# Mutating a nanobody against the flagellar brake protein YcgR

The starting design was a 121-residue nanobody (VHH) with no reliably predicted position on its target, the flagellar brake protein YcgR from Thauera aminoaromatica. All structures and binding effects here were computed, and none is an experimental finding.

Target sequence: MAELSTPSPASPAPLDGGRGDELEKFTLRGARQILQLLQDLITHRGLITAHTGGGHSFMTAVLKVDEERGRVVLDPSPDPQANRRALAAPRLTCVTQLDGIRIQFPLVGLGEGQDKGRPALFAPLPAEMLRLQRREFYRLQVPLAHELSCLLKAEDLARKPVEVSARVIDIGAGGVAVVVPTGAAEFVIGGTLPACRLALPDGEPIELDLEVRNLNRQTQRNGTEQLRVGLRFAALPRAADTRIQRYIFKTERALNAKARGGL

Starting nanobody: QVQLVESGGGMVQPGGSLRLSCAASGFTFSTYIMSWVRRAPGKGPEWVSTISPLGGSTSYADSVKGRFTISRDNAKNTLYLQMNSLKPEDTALYYCARDLDYWDSGTFDIWGQGTQVTVSS

Here is the predicted structure of the unmutated complex.
């Protein structure tokens, strides 16, 4: 049966780093494969989010691949500060999605200049490109009614242990995103939160180690500030993975049944 | 379906200014390169200006550099051409065109019907 999940990701955040060895089999490293994928992005007019680090990003597109000079040509931002930030960054993490296929690739050595009198950004061809089908990057948006939570064992600003019960807002094969009140704990990208507890509806909470992958500030309607924390599962046991996949599948089926007007 | 509709043309004296607009519909405007092309009486089409999908790169024909400014508002699906210091030679029917290839500005697949600009004393 074809999967019924058609929602695209709302935000093209990187599938970075903490999934590196899990993603290796989806990583293209052949020069011809990389050139073809870049050319497909041009043909399909893929818009790209280029992440410069520190939570900053800008929109761009691949305008041209110069195979003879071994470089890509990118659309500069109309915002000069975004361009300065991109040029100062040691690497860009470029993320895009075409027709359910997620594409992610690094660019290093970004420069600015002109190409036949037109302003452009330039970089050497990427050494690798990640190409994923939907099931390989999918994140279920958790219905509010499910009230999924994760007990985080973190530290406060004074580096003292603190437990924070965080609402899970999305969940996938490799991790969760949660929200916490700003200031509830100090989170460091790359930091590990050991022995956290993920509460799923179908049994006892799952004990797992989490790694902080991204942080985004949000303001609620009532003026309360929250922090969205992207968390990667470390060393997920098979039984835990099975429960997570079962939850995702069951929830998607229930949501699709409601979309068809109930039964 | 796919449509480009130009507006803002008219009659103006030499040295005057006009702002042309092009309303796009039926396609994802922000992913396309856009160009202005003009056709003077008795002449073939002449490329005027091109803008990249996100607006970060612009280019102009030598005959209009420093006088014309192309811009776009992707939230409103609208392309603009600000024309200053107009000359009689700028008299033409001005077209908005969807450009398929950033490098080859002669590869347009969709055109509007044009808006007339007349510069005369």

Numbering is sequential along each chain and follows no antibody scheme. Each candidate was made from, and compared with, the best design so far, called the template.

## Ser52→His

Ser52, in CDR2, had no identifiable partner in the unplaced starting design. Given histidine there, the nanobody was predicted to bind just as poorly. It still found no definite site, and serine stayed.

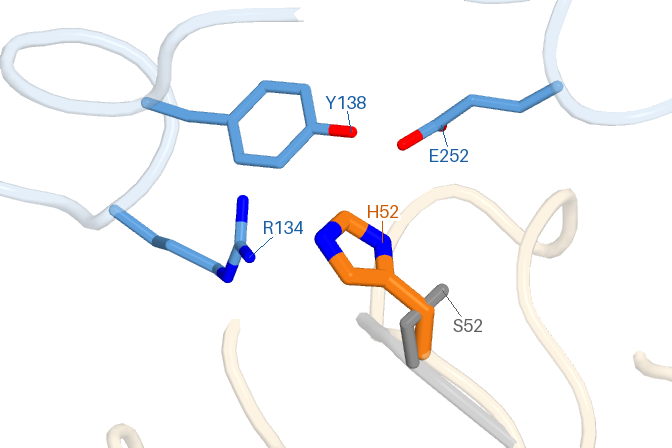
Ser52→His near target Arg134, Tyr138 and Glu252, with the old binder overlaid on the new pose (old side chain gray, new orange, target residues blue). Here and below, any dashes link polar atoms that lie close in one sampled model; the text goes by what most predictions agree on, which may be fewer bonds.

## Thr50→Asp

Thr50, another CDR2 residue without an assignable contact, became aspartate. The predicted consequence was that binding remained equally poor. The added negative charge did not settle the nanobody, and the template was unchanged.

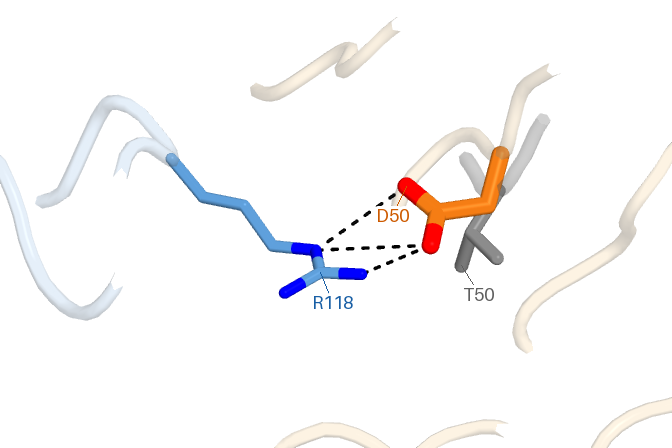
Thr50→Asp with target Arg118.

## Ile33→Gly

Ile33 in CDR1, likewise without a known partner, lost its side chain. Versus the template, this candidate was predicted to be the stronger binder, and it became the new template. The nanobody now took a definite position, although Gly33 made no lasting target contact. The branched isoleucine may have obstructed the approach or held neighbouring loops in an unsuitable shape.

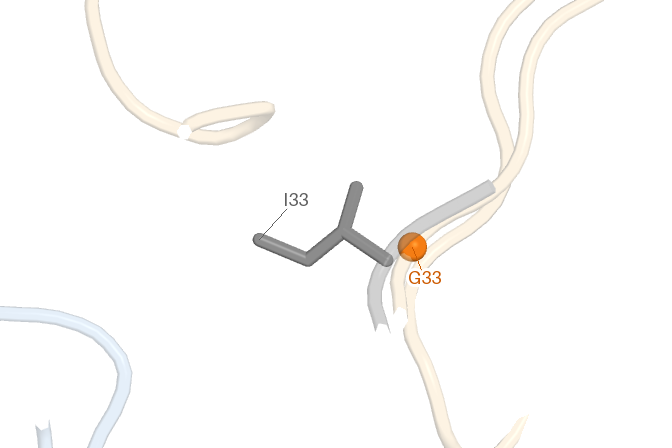
Ile33→Gly, with no target residue near enough to draw.

## Thr31→Asn/Leu100→Gln

Thr31 in CDR1 rested against target loop residues Arg45 and Leu47, while Leu100 in CDR3 hydrogen-bonded to that arginine through its backbone. With both mutations, the nanobody was expected to bind about as well, and neither was kept.

Asn31 touched only target Arg45, and Gln100 preserved the backbone bond, which needs no particular side chain. Elsewhere, binder Tyr102 gained contact with target Arg118, binder Tyr32 left target Arg45, and binder Trp103 exchanged partners. These changes may have cancelled out.

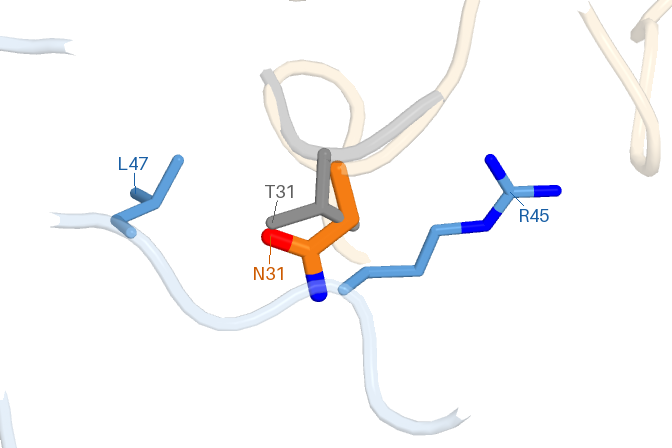
Thr31→Asn with target Arg45 and Leu47.

## Gly33→Ala/Asp101→His

Neither Gly33 nor CDR3 residue Asp101 touched the target consistently. Mutating them together improved predicted binding, and this candidate became the template.

The new residues made no steady contact either, but the nanobody shifted. Its Pro53 met target Leu63 and its Tyr102 lay against target Arg118, while its Trp103 lost a backbone bond to that arginine. Alanine may have stiffened CDR1 with little added bulk, though its effect could not be separated from the histidine's.

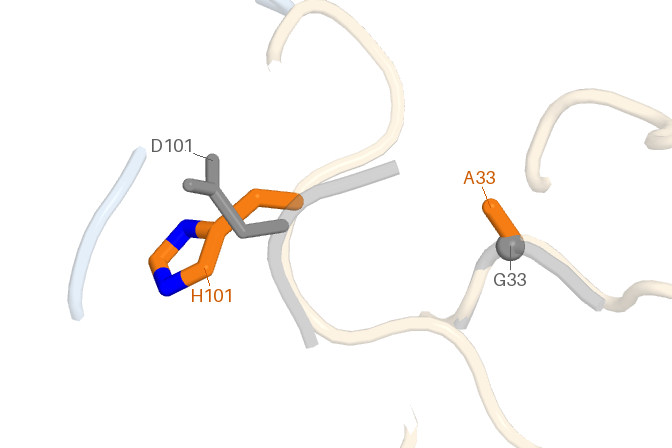
Gly33→Ala/Asp101→His, with no target residue near enough to draw.

## Ser57→Tyr/His101→Asp

Ser57 in CDR2 sat against target Pro76 and Pro119 and hydrogen-bonded to the latter's backbone, whereas His101 had no regular partner. Versus the template, this candidate was a far weaker binder in the prediction and was dropped.

The nanobody could no longer be placed reliably. A tyrosine ring probably could not fit where serine's short hydroxyl reached the target backbone, although that mutation was not tested alone.

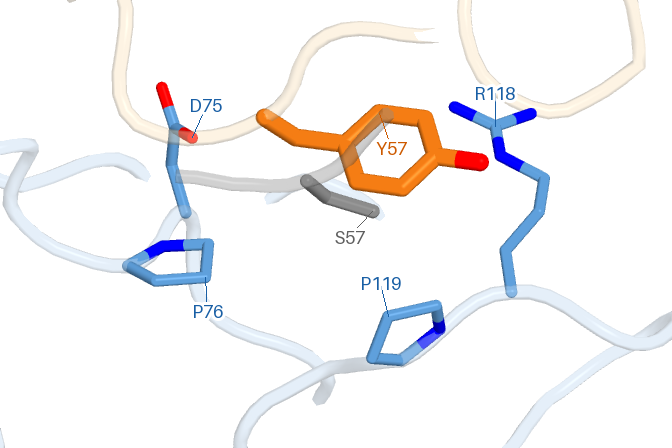
Ser57→Tyr with target Asp75, Pro76, Arg118 and Pro119.

## Pro53→Asn/Gly56→Arg

In CDR2, Pro53 leaned on target Leu63, and Gly56 grazed the target loop from Asp75 to Pro78. Given these mutations, the nanobody was expected to bind far worse, so the template stood.

No dependable binding position remained. Removing proline may have loosened the turn and cost a hydrophobic contact, or arginine may have crowded the target loop despite the nearby negative charge.

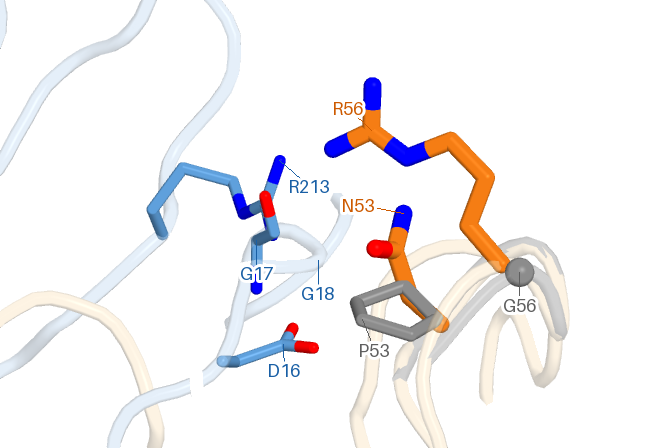
Pro53→Asn/Gly56→Arg near target Asp16, Gly17, Gly18 and Arg213, with the old binder overlaid on the new pose.

## Thr58→Leu/Tyr102→Glu

Thr58 in CDR2 brushed target Gly117 and Pro119. Tyr102 in CDR3 lay against target Leu63 and Arg118, with a backbone hydrogen bond to the arginine. The modelled consequence of replacing both was weaker binding, and the pair was discarded.

Leu58 only grazed target Pro119, and Glu102 held no steady contact. New interactions, including a hydrogen bond from binder Tyr32 to target Arg45, came alongside lost packing at binder Leu54 and Trp103. Glutamate was probably a poor substitute for a ring that could cover both a leucine and an arginine.

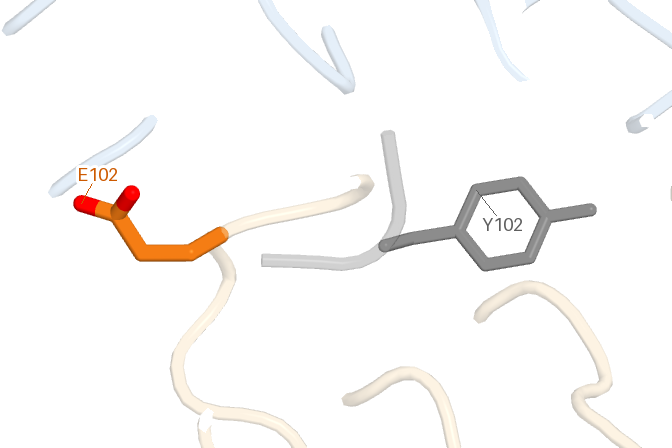
Tyr102→Glu, with the old binder overlaid on the new pose and no target residue near enough to draw.

## Ala33→Trp/His101→Asp

Ala33 and His101 both lacked persistent target contacts. Against the template, the candidate with tryptophan and aspartate was predicted to be much the weaker binder and was not kept.

It lost its defined position on the target. Tryptophan, like the original isoleucine, may have been too large for position 33, though the accompanying mutation could have contributed.

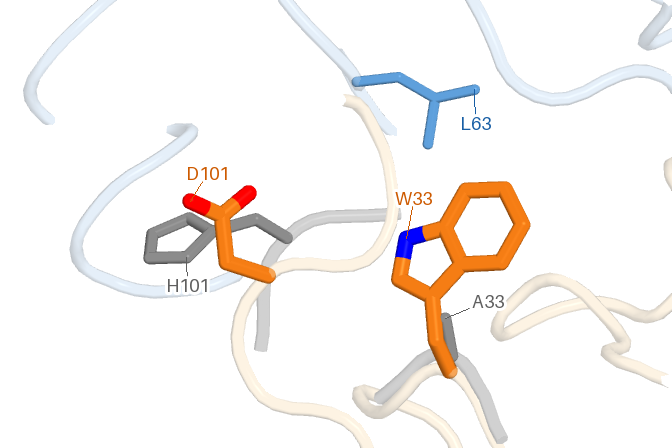
Ala33→Trp/His101→Asp with target Leu63.

## His101→Asp/Phe108→Met

Neither His101 nor Phe108, both in CDR3, engaged the target steadily. Given aspartate and methionine, the nanobody was predicted to bind better, and both were carried forward.

Neither new residue gained a partner, so the contacts did not explain the result. Flexible methionine might have eased packing at the base of CDR3. Asp101 was evidently tolerated here, which pointed to Tyr57 and Trp33 as the likelier causes of the earlier setbacks involving it.

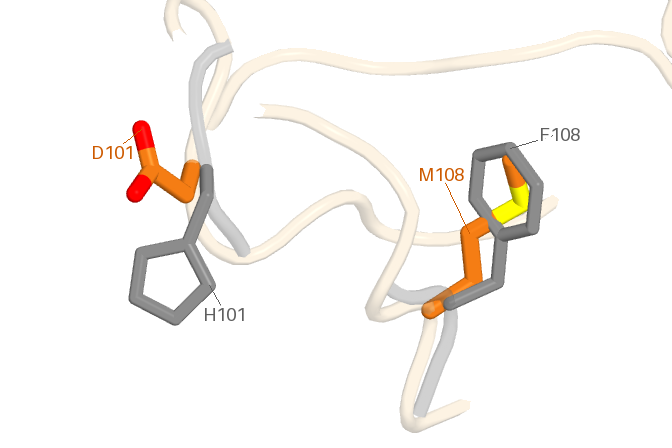
His101→Asp/Phe108→Met, with no target residue near enough to draw.

## Asp99→Glu/Leu100→Pro

In CDR3, Asp99 had no stable partner, and Leu100 made its backbone bond to target Arg45. After both were mutated, computed binding roughly held, and the template stayed.

The longer Glu99 formed a salt bridge with target Arg118, and Pro100 kept the backbone bond. Among other rearrangements, binder Ser59 lost its hold on target Arg118. The arginine seemed to have traded partners for little net benefit.

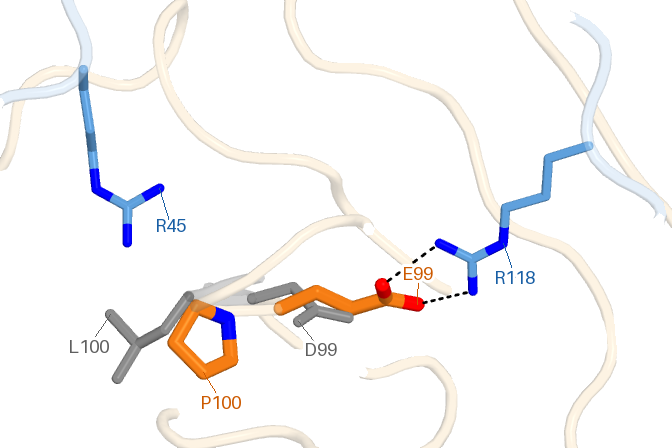
Asp99→Glu/Leu100→Pro with target Arg45 and Arg118.

## Thr58→Lys/Leu100→Ile

Thr58 lightly touched target Gly117 and Pro119, and Leu100 bonded to target Arg45. Versus the template, this candidate was probably the weaker binder in the prediction and was set aside.

Both positions kept their contacts, and the binder framework picked up target Met1, but binder Ser59 and Tyr102 lost interactions with target Arg118. Lysine's positive charge may have displaced that arginine, though neither mutation was isolated.

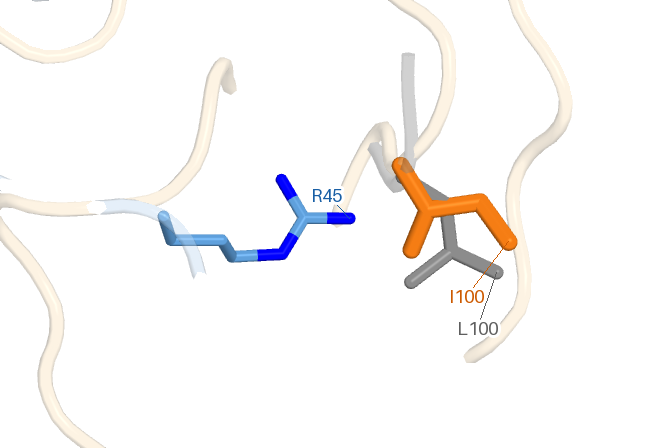
Leu100→Ile with target Arg45.

## Gly55→Met

Gly55 in CDR2 skimmed target Asp75 and Pro78. With methionine there, the nanobody was expected to bind far worse, so glycine stayed.

This single mutation left no reliable binding position. The turn probably needed glycine's backbone freedom, or lay too close to the target to admit a long side chain.

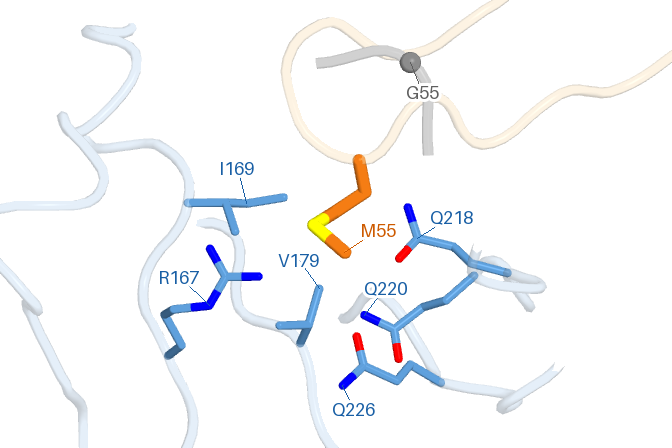
Gly55→Met near target Arg167, Ile169, Val179, Gln218, Gln220 and Gln226, with the old binder overlaid on the new pose.

## Tyr102→Leu

Tyr102 spanned target Leu63 and Arg118 and bonded to the latter through its backbone. Changing it to leucine weakened predicted binding, and tyrosine was retained.

Leu102 kept both interactions with target Arg118 but missed target Leu63. Binder Ser59 and Trp103 also stopped packing against the arginine, and the tryptophan gained contact with target Lys116. Since glutamate had fared poorly too, the position seemed to favor a broad aromatic ring.

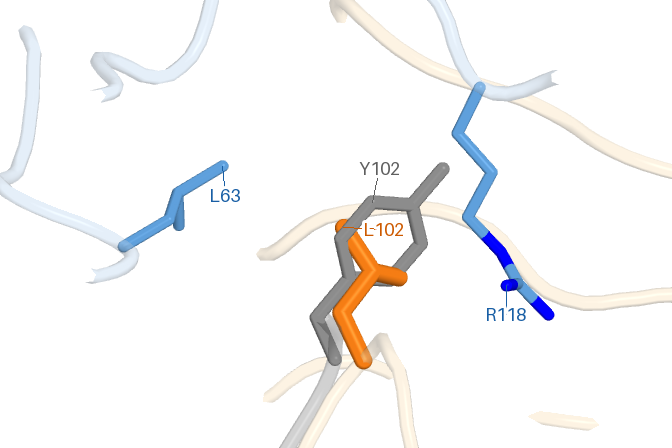
Tyr102→Leu with target Leu63 and Arg118.

## Ile33→Ala/Phe108→Met: the final design

The best design came from the His101→Asp/Phe108→Met candidate. With position 101 back at aspartate, it differed from the start only by Ile33→Ala/Phe108→Met. It was predicted to bind far better than the start, with moderate confidence in its interface.

Final nanobody: QVQLVESGGGMVQPGGSLRLSCAASGFTFSTYAMSWVRRAPGKGPEWVSTISPLGGSTSYADSVKGRFTISRDNAKNTLYLQMNSLKPEDTALYYCARDLDYWDSGTMDIWGQGTQVTVSS

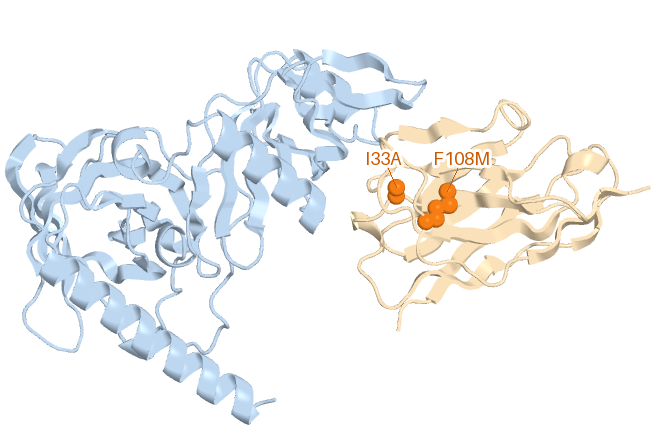
The final complex, with the target pale blue, the binder pale orange and side chains that differ from the start as orange spheres.

## What the predictions favored

The predictions favored two aromatic residues in CDR3. Binder Tyr102 covered target Leu63 and Arg118. Binder Trp103, never itself mutated, lay across target strand residues Leu63, Lys64, Val73, Asp115, Arg118 and Ala120, hydrogen-bonding to the aspartate. Target Arg45 was held by binder Thr31, Tyr32 and the backbone of position 100, a bond that survived every substitution tried there.

In CDR2, they favored small residues around a hydrophobic tip. Binder Ser52, Ser57 and Ser59 hydrogen-bonded to target Asp75, the Pro119 backbone and Arg118, respectively. Binder Pro53 met target Leu63, and binder Leu54 rested on target Leu47, Met59 and Thr60. Outside the direct contacts, the preferred binder had a small residue at 33 and methionine at 108 alongside Asp101.

The predictions disfavored bulk at binder positions 33 and 55, and probably at 56 and 57. They also argued against losing the ring at 102, or disturbing the contacts around target Arg118 without replacing them.